# A nanobody against a helical DUF507 protein

## The starting interface

The starting design was a 115-residue nanobody that lay across a largely helical face of a DUF507 domain-containing protein from unclassified Acidobacteriota. The target sequence may represent just one domain.

Target: MALRREYVRFLSVKVAEELQKQEMIAVPEALDLAEQVFQVMDTEVNLEHRIDDEVRSLLNQYQDQMRQSGASYQEMFKLIKNKLVKERKLVL

Starting nanobody: QVQLQESGGGLVQPGGSLRLSCAASGSIDSIIYMGWYRQPPGKQREWVATIFDNGGINYADSVKGRFAISRDNAKNTVYLQMNDLKPEDTAVYYCNALTLSRSSWGQGTQVTVSS

Backbone model:
């Protein structure tokens, strides 16, 4: 289950706040760090969304041929996603 | 890109058997499924059988119980064993592979079932 973007931002802020409380960084650095952590984490969360969009695009492109193959949309989604993840060596 | 080479077609009497082969080469790691289609004389191309990357298999109703699809992963080759052949099985048989980027087709092999 992918983290929602709101939770990603919430976690990013909490990390920066804790570092500030422990006097490891100053307030201006904590604000910049929170945004940097958010950008990195948001990129990871959005990766799976982008992959799912690619899978849907493939399913739409070959819809007629895939219907003839006897597999359901959900079965084909899983097959395509697994193959794509393996080919690109992704961790989701 | 995937290249497909069919073989095994020919002339056979009703009730006979043939085994078709389809050797895949190129970017074969991206193959989601392979399968067979056929085009009878003067008719549209029709689906026959599919074998999925995970080993799942589906057949058209018209060939269930008579045809068997299989795959040799070491040779990247898909087979279609055709038994109890009938005149209506006469067609050009095409191998197909669906990959992440495109659908690829072989050149076809002629199967003729005639007395």
């Amino acid at each position: 289950m992918a983290l929602r973007r709101e939770y990603v931002r919430f976690l990013s802020v909490k990390v920066a706040e804790e570092l500030q409380k422990q006097e490891m960084i100053a307030v201006p650095e904590a604000l910049d760090l929170a945004e940097q952590v958010f950008q990195v984490m948001d990129t990871e969360v959005n990766l799976e969304h982008r992959i799912d969009d690619e899978v849907r695009s493939l399913l739409n492109q070959y819809q007629d041929q895939m219907r003839q193959s006897g597999a359901s949309y959900q079965e084909m989604f899983k097959l395509i996603k697994n193959k794509l993840v393996k080919e690109r060596k992704l961790v989701l | 890109q995937v290249q497909l080479q069919e073989s095994g077609g020919g002339l056979v009497q009703p009730g006979g058997s043939l085994r078709l082969s389809c050797a895949a080469s190129g970017s074969i790691d991206s193959i989601i499924y392979m399968g067979w289609y056929r085009q009878p004389p003067g008719k549209q191309r029709e689906w026959v059988a599919t074998i999925f990357d995970n080993g799942g298999i589906n057949y058209a109703d018209s060939v269930k119980g008579r045809f068997a699809i299989s795959r040799d992963n070491a040779k990247n080759t898909v087979y279609l064993q055709m038994n109890d052949l009938k005149p209506e099985d006469t067609a050009v048989y095409y191998c197909n592979a669906l990959t992440l980027s495109r659908s690829s087709w072989g050149q076809g092999t002629q199967v003729t079932v005639s007395s």

All structures and shifts in binding were computed, and none was measured. Numbering is sequential along each chain rather than following an antibody scheme.

In CDR1, Ile32 rested on target Ile80, and Tyr33 hydrogen-bonded to target Gln65. In CDR2, Phe52 covered a mostly nonpolar patch, while Asp53 formed a salt bridge with target Lys83. CDR3 set Leu98 against target Tyr62 and Met66, and Leu100 against target Lys83, Leu84 and Glu87.

Each candidate was built from the best design so far, the parent sequence, and compared with it. Changes always name nanobody residues.

## The flank around target Lys83

The first candidate was p.Ser30Phe + p.Leu100Gln. Ser30 had grazed target Lys83 and Glu87, beside Leu100. Predicted binding was weaker than the parent's, and no reliable pose emerged. Either a bulky ring at the edge or a polar amide against target Leu84 could have been responsible.

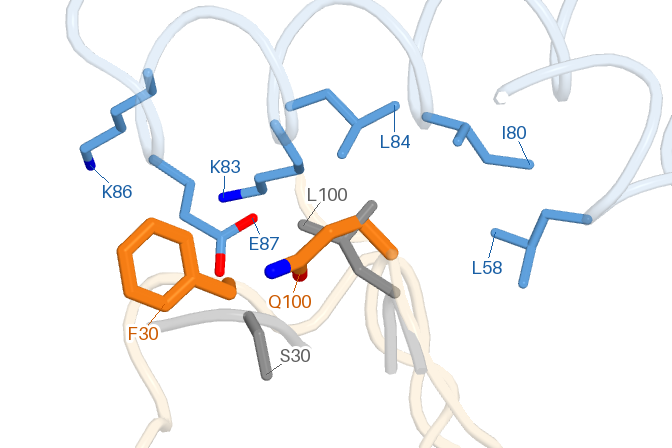
The p.Leu100Gln and p.Ser30Phe changes near target Lys83, Leu84 and Glu87, with old side chains gray, new ones orange and target residues blue. Here and below, any dashes link polar atoms that lie close in one sampled model; the text goes by what most predictions agree on, which may be fewer bonds.

Next came p.Ile31Arg + p.Asn54Gly + p.Leu100Met. Ile31 had brushed target Lys83, Asn54 had rested on Leu79, and Leu100 had lain across Leu84. The set produced a large loss in predicted binding and left the placement uncertain. Arginine may have been repelled by Lys83, although the other changes also altered packing.

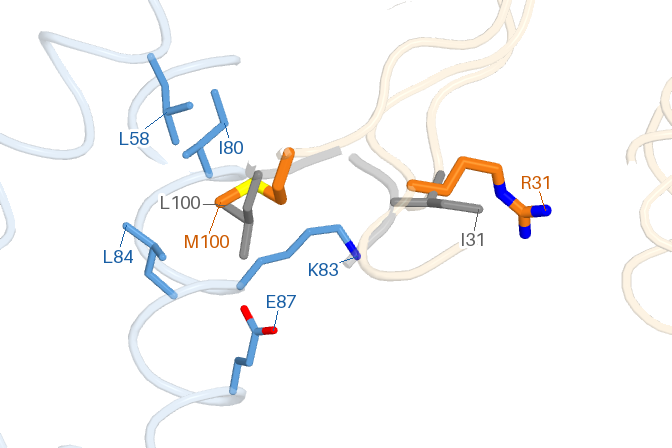
The p.Leu100Met and p.Ile31Arg changes near target Ile80, Lys83 and Leu84.

In p.Ser30Thr + p.Arg102Gly, both original residues were peripheral, Ser30 near target Lys83 and Glu87, and Arg102 near Tyr62. The pair appeared to favor binding in the model and became the parent sequence. Both positions stayed peripheral, but the Ile31 backbone gained a hydrogen bond to target Lys83 while Ser101 lost its backbone bond to Tyr62. That exchange does not clearly explain the gain.

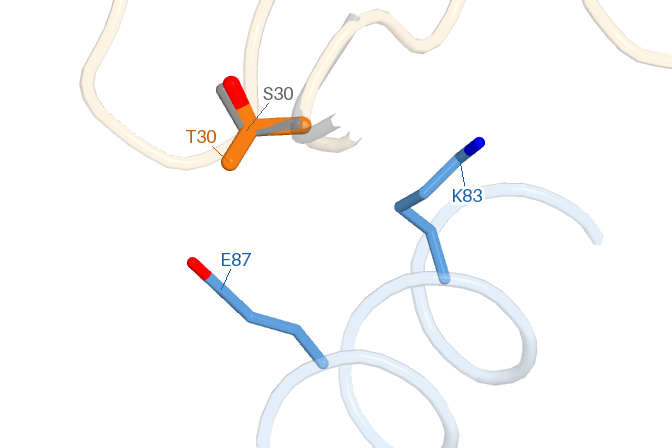
The p.Ser30Thr change beside target Lys83 and Glu87.

## The central face and its rim

The candidate p.Phe52Thr + p.Leu98Gln replaced the side chains covering target Ala71, Met76 and Leu79, and Tyr62 and Met66, respectively. The modelled hold loosened. Thr52 reached only Leu79 and Gln98 only Met66, while nanobody Tyr33 and Asn58 lost hydrogen bonds. Making both positions more polar probably weakened the packing.

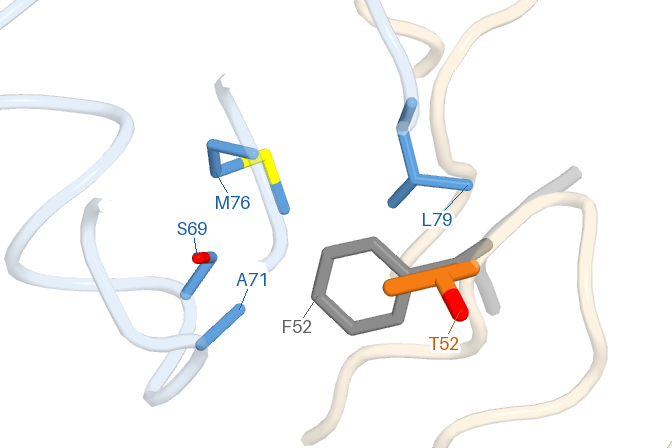
The p.Phe52Thr change opposite target Ala71, Met76 and Leu79.

With p.Thr50Gln + p.Asn96Ser + p.Leu100Val, the contacts at stake were Thr50 against target Ser69, Asn96's hydrogen bond to Gln65, and Leu100's packing around Leu84. The combination was predicted to be strongly unfavorable, and no dependable complex resulted. Serine and valine may have fallen short of their partners, or glutamine may have crowded Ser69.

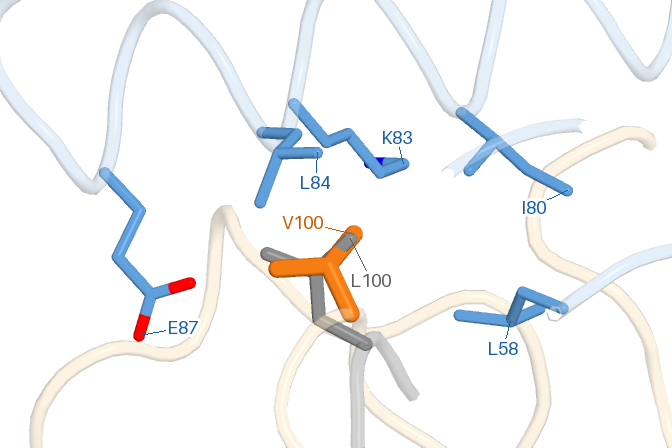
The p.Leu100Val change near target Lys83, Leu84 and Glu87.

Then came p.Ile31Leu + p.Tyr33Leu + p.Asn58Arg. Ile31's backbone had bonded to target Lys83, Tyr33 to Gln65, and Asn58 to the backbone of Ser69 and Gly70. Predicted binding moved downward. Leu31 kept its bond, and Arg58 kept the Gly70 bond and added a salt bridge to target Glu75. Leu33, however, retained only packing on Met76. The bridge apparently could not offset the losses around target Gln65 and Ser69.

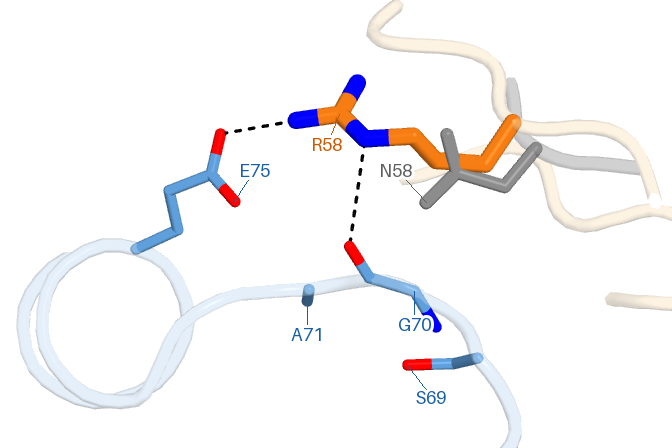
The p.Asn58Arg change near target Ser69, Gly70 and Glu75.

## The surface around target Tyr62

The pair p.Leu98Trp + p.Ser103Gly altered neighboring contacts. Leu98 had lain against target Tyr62 and Met66, while Ser103 had touched Tyr62 and hydrogen-bonded to Gln65. Computed binding was far poorer than the parent's, with no credible pose. Tryptophan may have been too large, and glycine had no hydroxyl to offer.

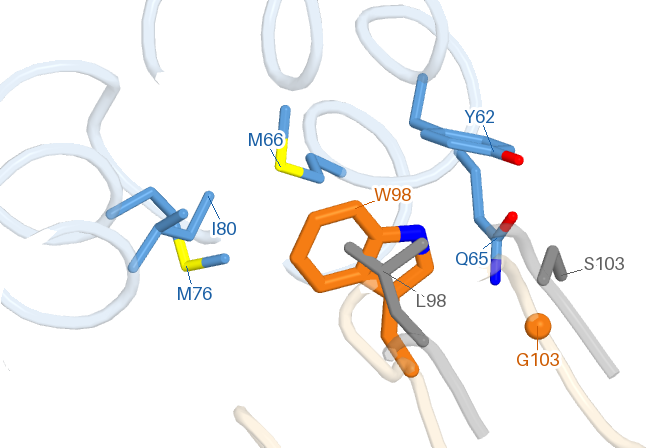
The p.Leu98Trp and p.Ser103Gly changes near target Tyr62, Gln65 and Met66.

The same contacts were tested by p.Leu98His + p.Ser103Ala. This produced a steep predicted loss, again without a settled placement. Both candidates removed the leucine and the serine hydroxyl together, so their contributions could not be separated.

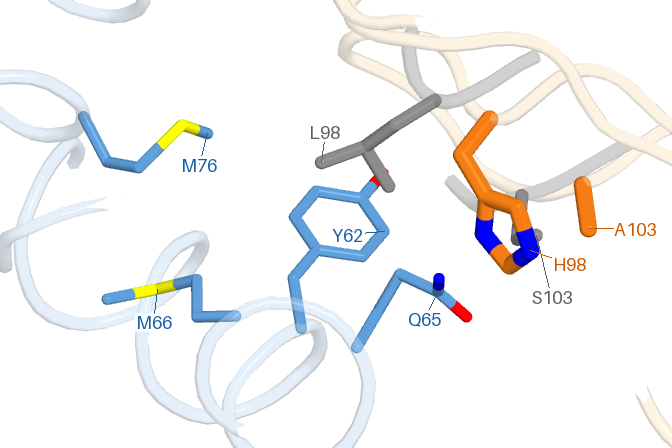
The p.Leu98His and p.Ser103Ala changes near target Tyr62, Gln65 and Met66.

In p.Ile32Leu + p.Gly102Leu, Ile32 had rested on target Ile80 and Gly102 had skimmed Tyr62. Together the changes appeared to disfavor modelled binding. Leu32 actually touched more of the target, adding Tyr62, Met76 and Leu79, while Leu102 stayed marginal. Nanobody Asn58 lost its bond to target Ser69 and its packing on Gly70, so the broader contact may have come at the rim's expense.

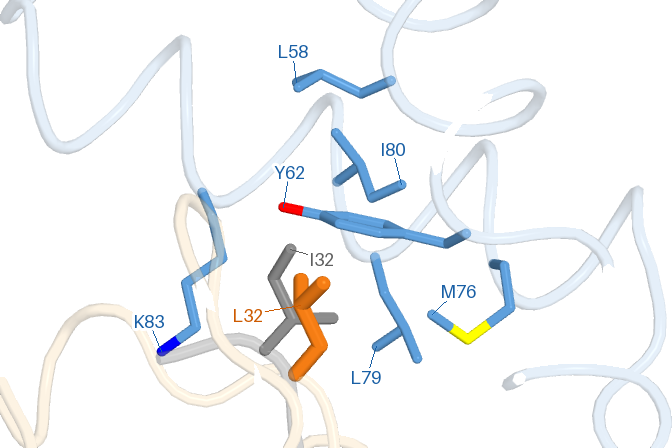
The p.Ile32Leu change among target Tyr62, Met76, Leu79 and Ile80.

The set p.Tyr33Val + p.Asn96Lys + p.Leu98Arg replaced Tyr33 and Asn96, both bonded to target Gln65, along with the leucine against Tyr62 and Met66. The predicted grip slackened, and the nanobody shifted. Val33 and Arg98 lay against Tyr62, Lys96 found no lasting partner, and framework Trp47 left target Gln68 and Ser69. Long charged side chains probably suited this uncharged patch poorly.

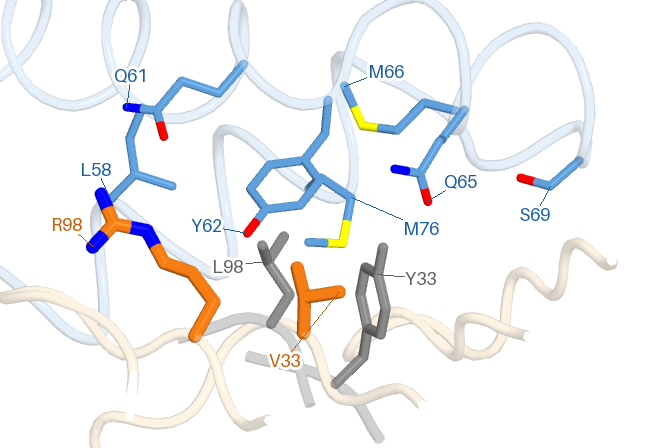
The p.Leu98Arg and p.Tyr33Val changes near target Tyr62, Gln65 and Met66.

## CDR2 and the neighboring loops

The candidate p.Phe52Glu + p.Asp53Gly changed the ring over target Ala71, Met76 and Leu79 and the acid paired with Lys83. It was highly unfavorable for predicted binding, and the pose could not be established. Putting a carboxylate on a nonpolar patch while deleting a salt bridge offered two plausible causes.

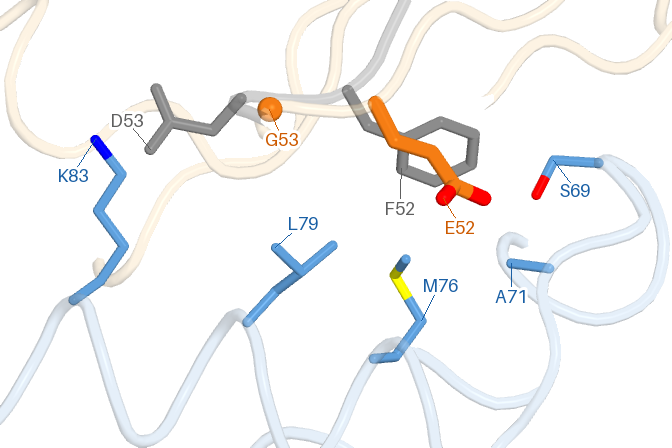
The p.Phe52Glu and p.Asp53Gly changes near target Met76, Leu79 and Lys83.

All of p.Ile31Leu + p.Asp53Glu + p.Leu100Lys surrounded target Lys83, which the original residues had engaged by a backbone bond, a salt bridge and packing, respectively. Computed binding fell sharply, leaving no trustworthy arrangement. Leu31 had previously been compatible with a pose, so suspicion fell on the longer acid or on placing lysine beside Lys83.

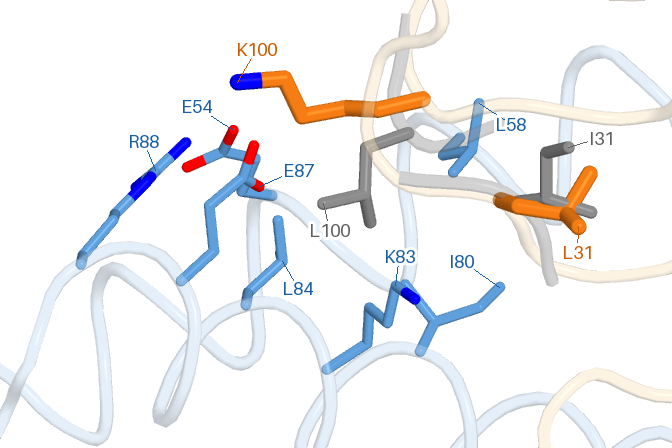
The p.Leu100Lys and p.Ile31Leu changes near target Lys83, Leu84 and Glu87.

In p.Asn54Asp + p.Leu98Ser, Asn54 had contacted target Leu79, and Leu98 had covered Tyr62 and Met66. Predicted binding was much worse than the parent's, and docking was unresolved. Serine probably left nonpolar surface uncovered, while aspartate may have been unwelcome beside Leu79.

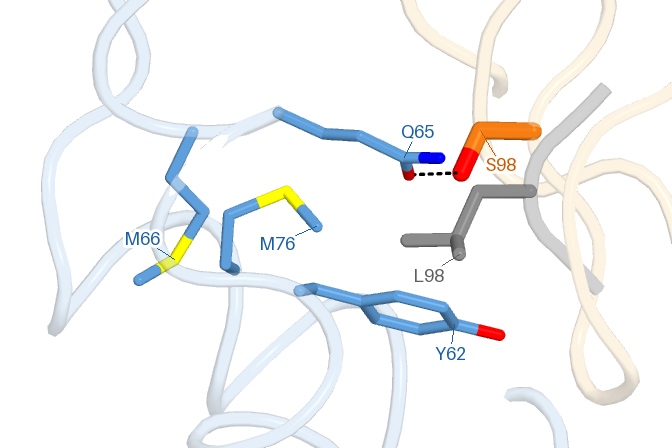
The p.Leu98Ser change opposite target Tyr62 and Met66.

Next was p.Asp29Ser + p.Phe52Leu + p.Ser101Tyr. Asp29's backbone had bonded to target Lys83, Phe52 had covered Ala71, Met76 and Leu79, and Ser101 had lacked a stable contact. The set produced a predicted gain and became the parent sequence. Ser29 kept the backbone bond and added a hydrogen bond to target Glu87, Leu52 touched only Leu79, and Tyr101 grazed Glu87 and Arg88. Replacing an acid near Glu87 with a hydrogen-bond donor plausibly helped, though no change was isolated.

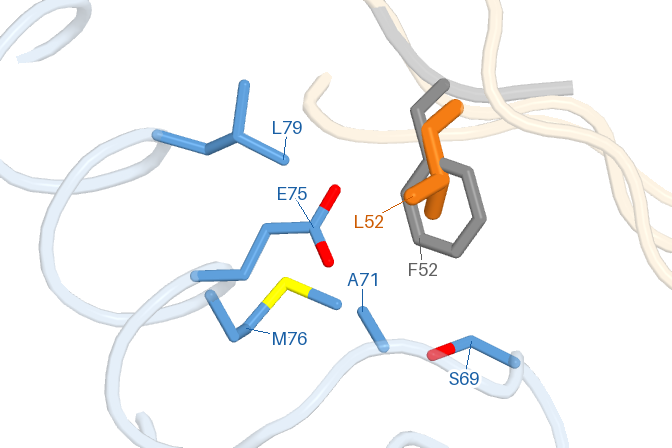
The p.Phe52Leu change near target Ala71, Met76 and Leu79.

With p.Ile31Gln + p.Tyr33Phe, the relevant contacts were Ile31's backbone bond to target Lys83 and Tyr33's bonds to Gln65 and packing on Gln65, Ser69 and Met76. The pair appeared roughly neutral in the prediction, so the parent stayed. Gln31 kept the backbone bond, while Phe33 lost the hydrogen bonds but preserved the packing and added Met66. This suggested that the ring mattered more than its hydroxyl.

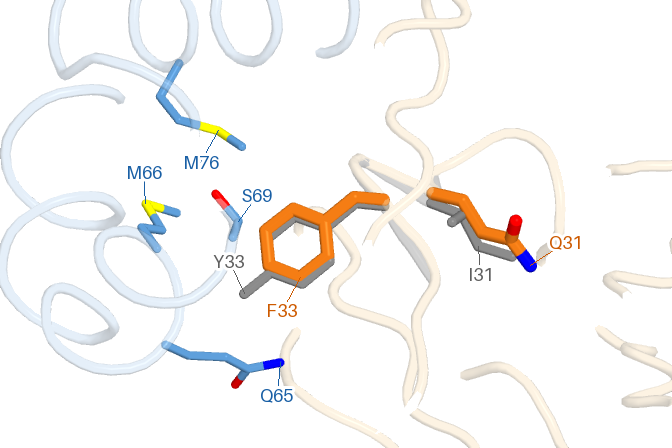
The p.Tyr33Phe and p.Ile31Gln changes, with target Gln65, Met66, Ser69 and Met76.

## The edge around target Gly70

The pair p.Asp53Ser + p.Asn58Tyr replaced the acid bridging to target Lys83 and the amide nestled against Ser69 and Gly70. The modelled hold loosened greatly, and no convincing pose was found. Losing the charge pair may have sufficed, but tyrosine could also have crowded the target's backbone.

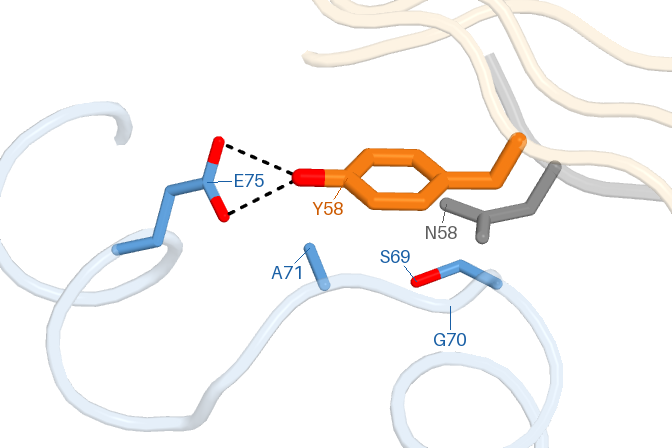
The p.Asn58Tyr change near target Ser69, Gly70 and Ala71.

In p.Leu52Ile + p.Gly56Arg, Leu52 had touched target Leu79, while Gly56 had had no persistent partner. The pair was favorable for predicted binding and was carried forward. Ile52 lay against target Ser69, and Arg56 stretched over Gly70 and Ala71 to form a salt bridge with Glu75. Nanobody Tyr33 lost its bonds to target Gln65. Unlike Arg58 earlier, Arg56 reached Glu75 without replacing an existing contact, which may explain the gain.

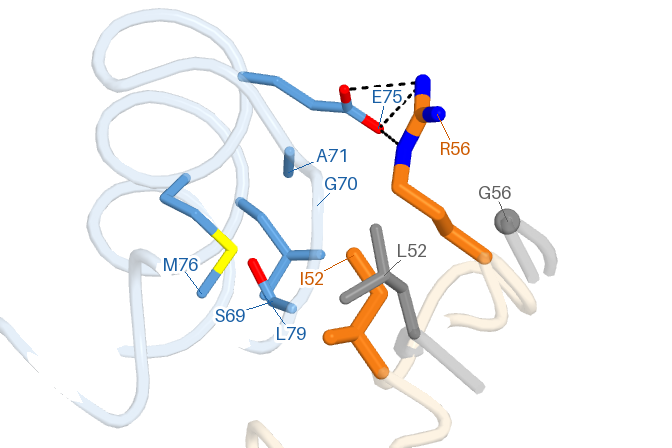
The p.Leu52Ile and p.Gly56Arg changes near target Ser69, Gly70, Ala71 and Glu75.

The candidate p.Asn58Ser + p.Tyr101His altered Asn58, now bonded to the target's Gln68 backbone and resting on Ser69 and Gly70, and Tyr101, which skimmed Leu84, Glu87 and Arg88. Predicted binding declined. Ser58 bonded to the Ser69 backbone and His101 to Glu87, but nanobody Ser29 and Thr30 lost their Glu87 contacts. Packing on Gly70 also receded, so the new bonds probably did not repay what was lost.

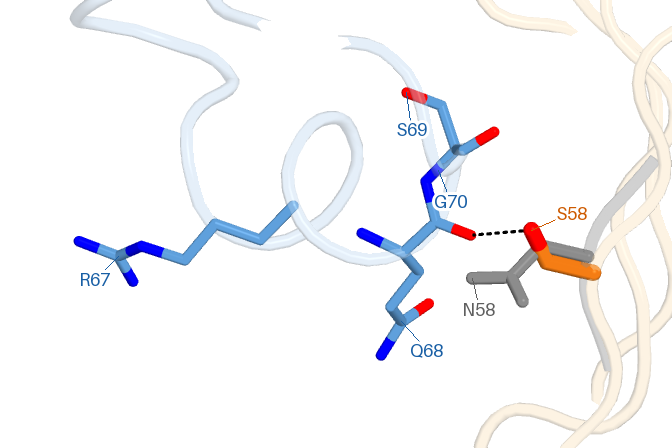
The p.Asn58Ser change beside target Gln68, Ser69 and Gly70.

## The whole interface

The best design carried p.Asp29Ser + p.Ser30Thr + p.Phe52Ile + p.Gly56Arg + p.Ser101Tyr + p.Arg102Gly. It was predicted to bind far better than the start, with moderate confidence in the interface.

Final nanobody: QVQLQESGGGLVQPGGSLRLSCAASGSISTIIYMGWYRQPPGKQREWVATIIDNGRINYADSVKGRFAISRDNAKNTVYLQMNDLKPEDTAVYYCNALTLYGSSWGQGTQVTVSS

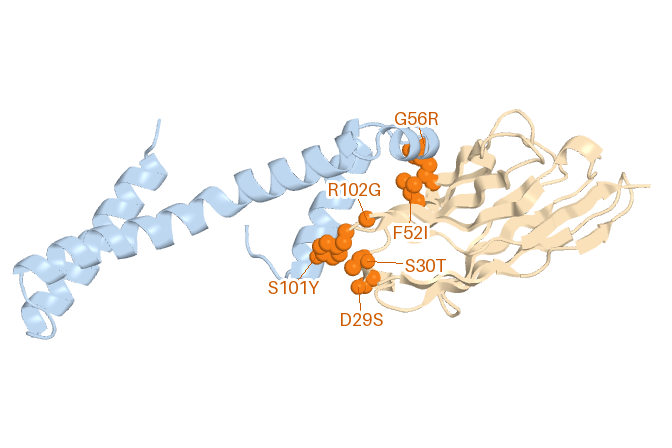
The final complex, with the target pale blue, the nanobody pale orange and side chains differing from the start shown as orange spheres.

Because changes came in groups, preferences at single positions remain inferences. The predictions favored keeping nanobody Leu98 against target Tyr62, Leu100 against Leu84, and Asp53 paired with Lys83. Every candidate replacing any of these fared worse. They also favored an aromatic ring at position 33, a nonpolar side chain at 52, and retention of Ile32, Asn54, Asn96 and Ser103.

At the edges, the models preferred small hydroxyl-bearing residues at nanobody positions 29 and 30 near target Glu87, arginine at 56 facing Glu75, and asparagine at 58 along the target's backbone. They argued against charge on the nonpolar patches, extra positive charge beside target Lys83, and new contacts gained by sacrificing established ones.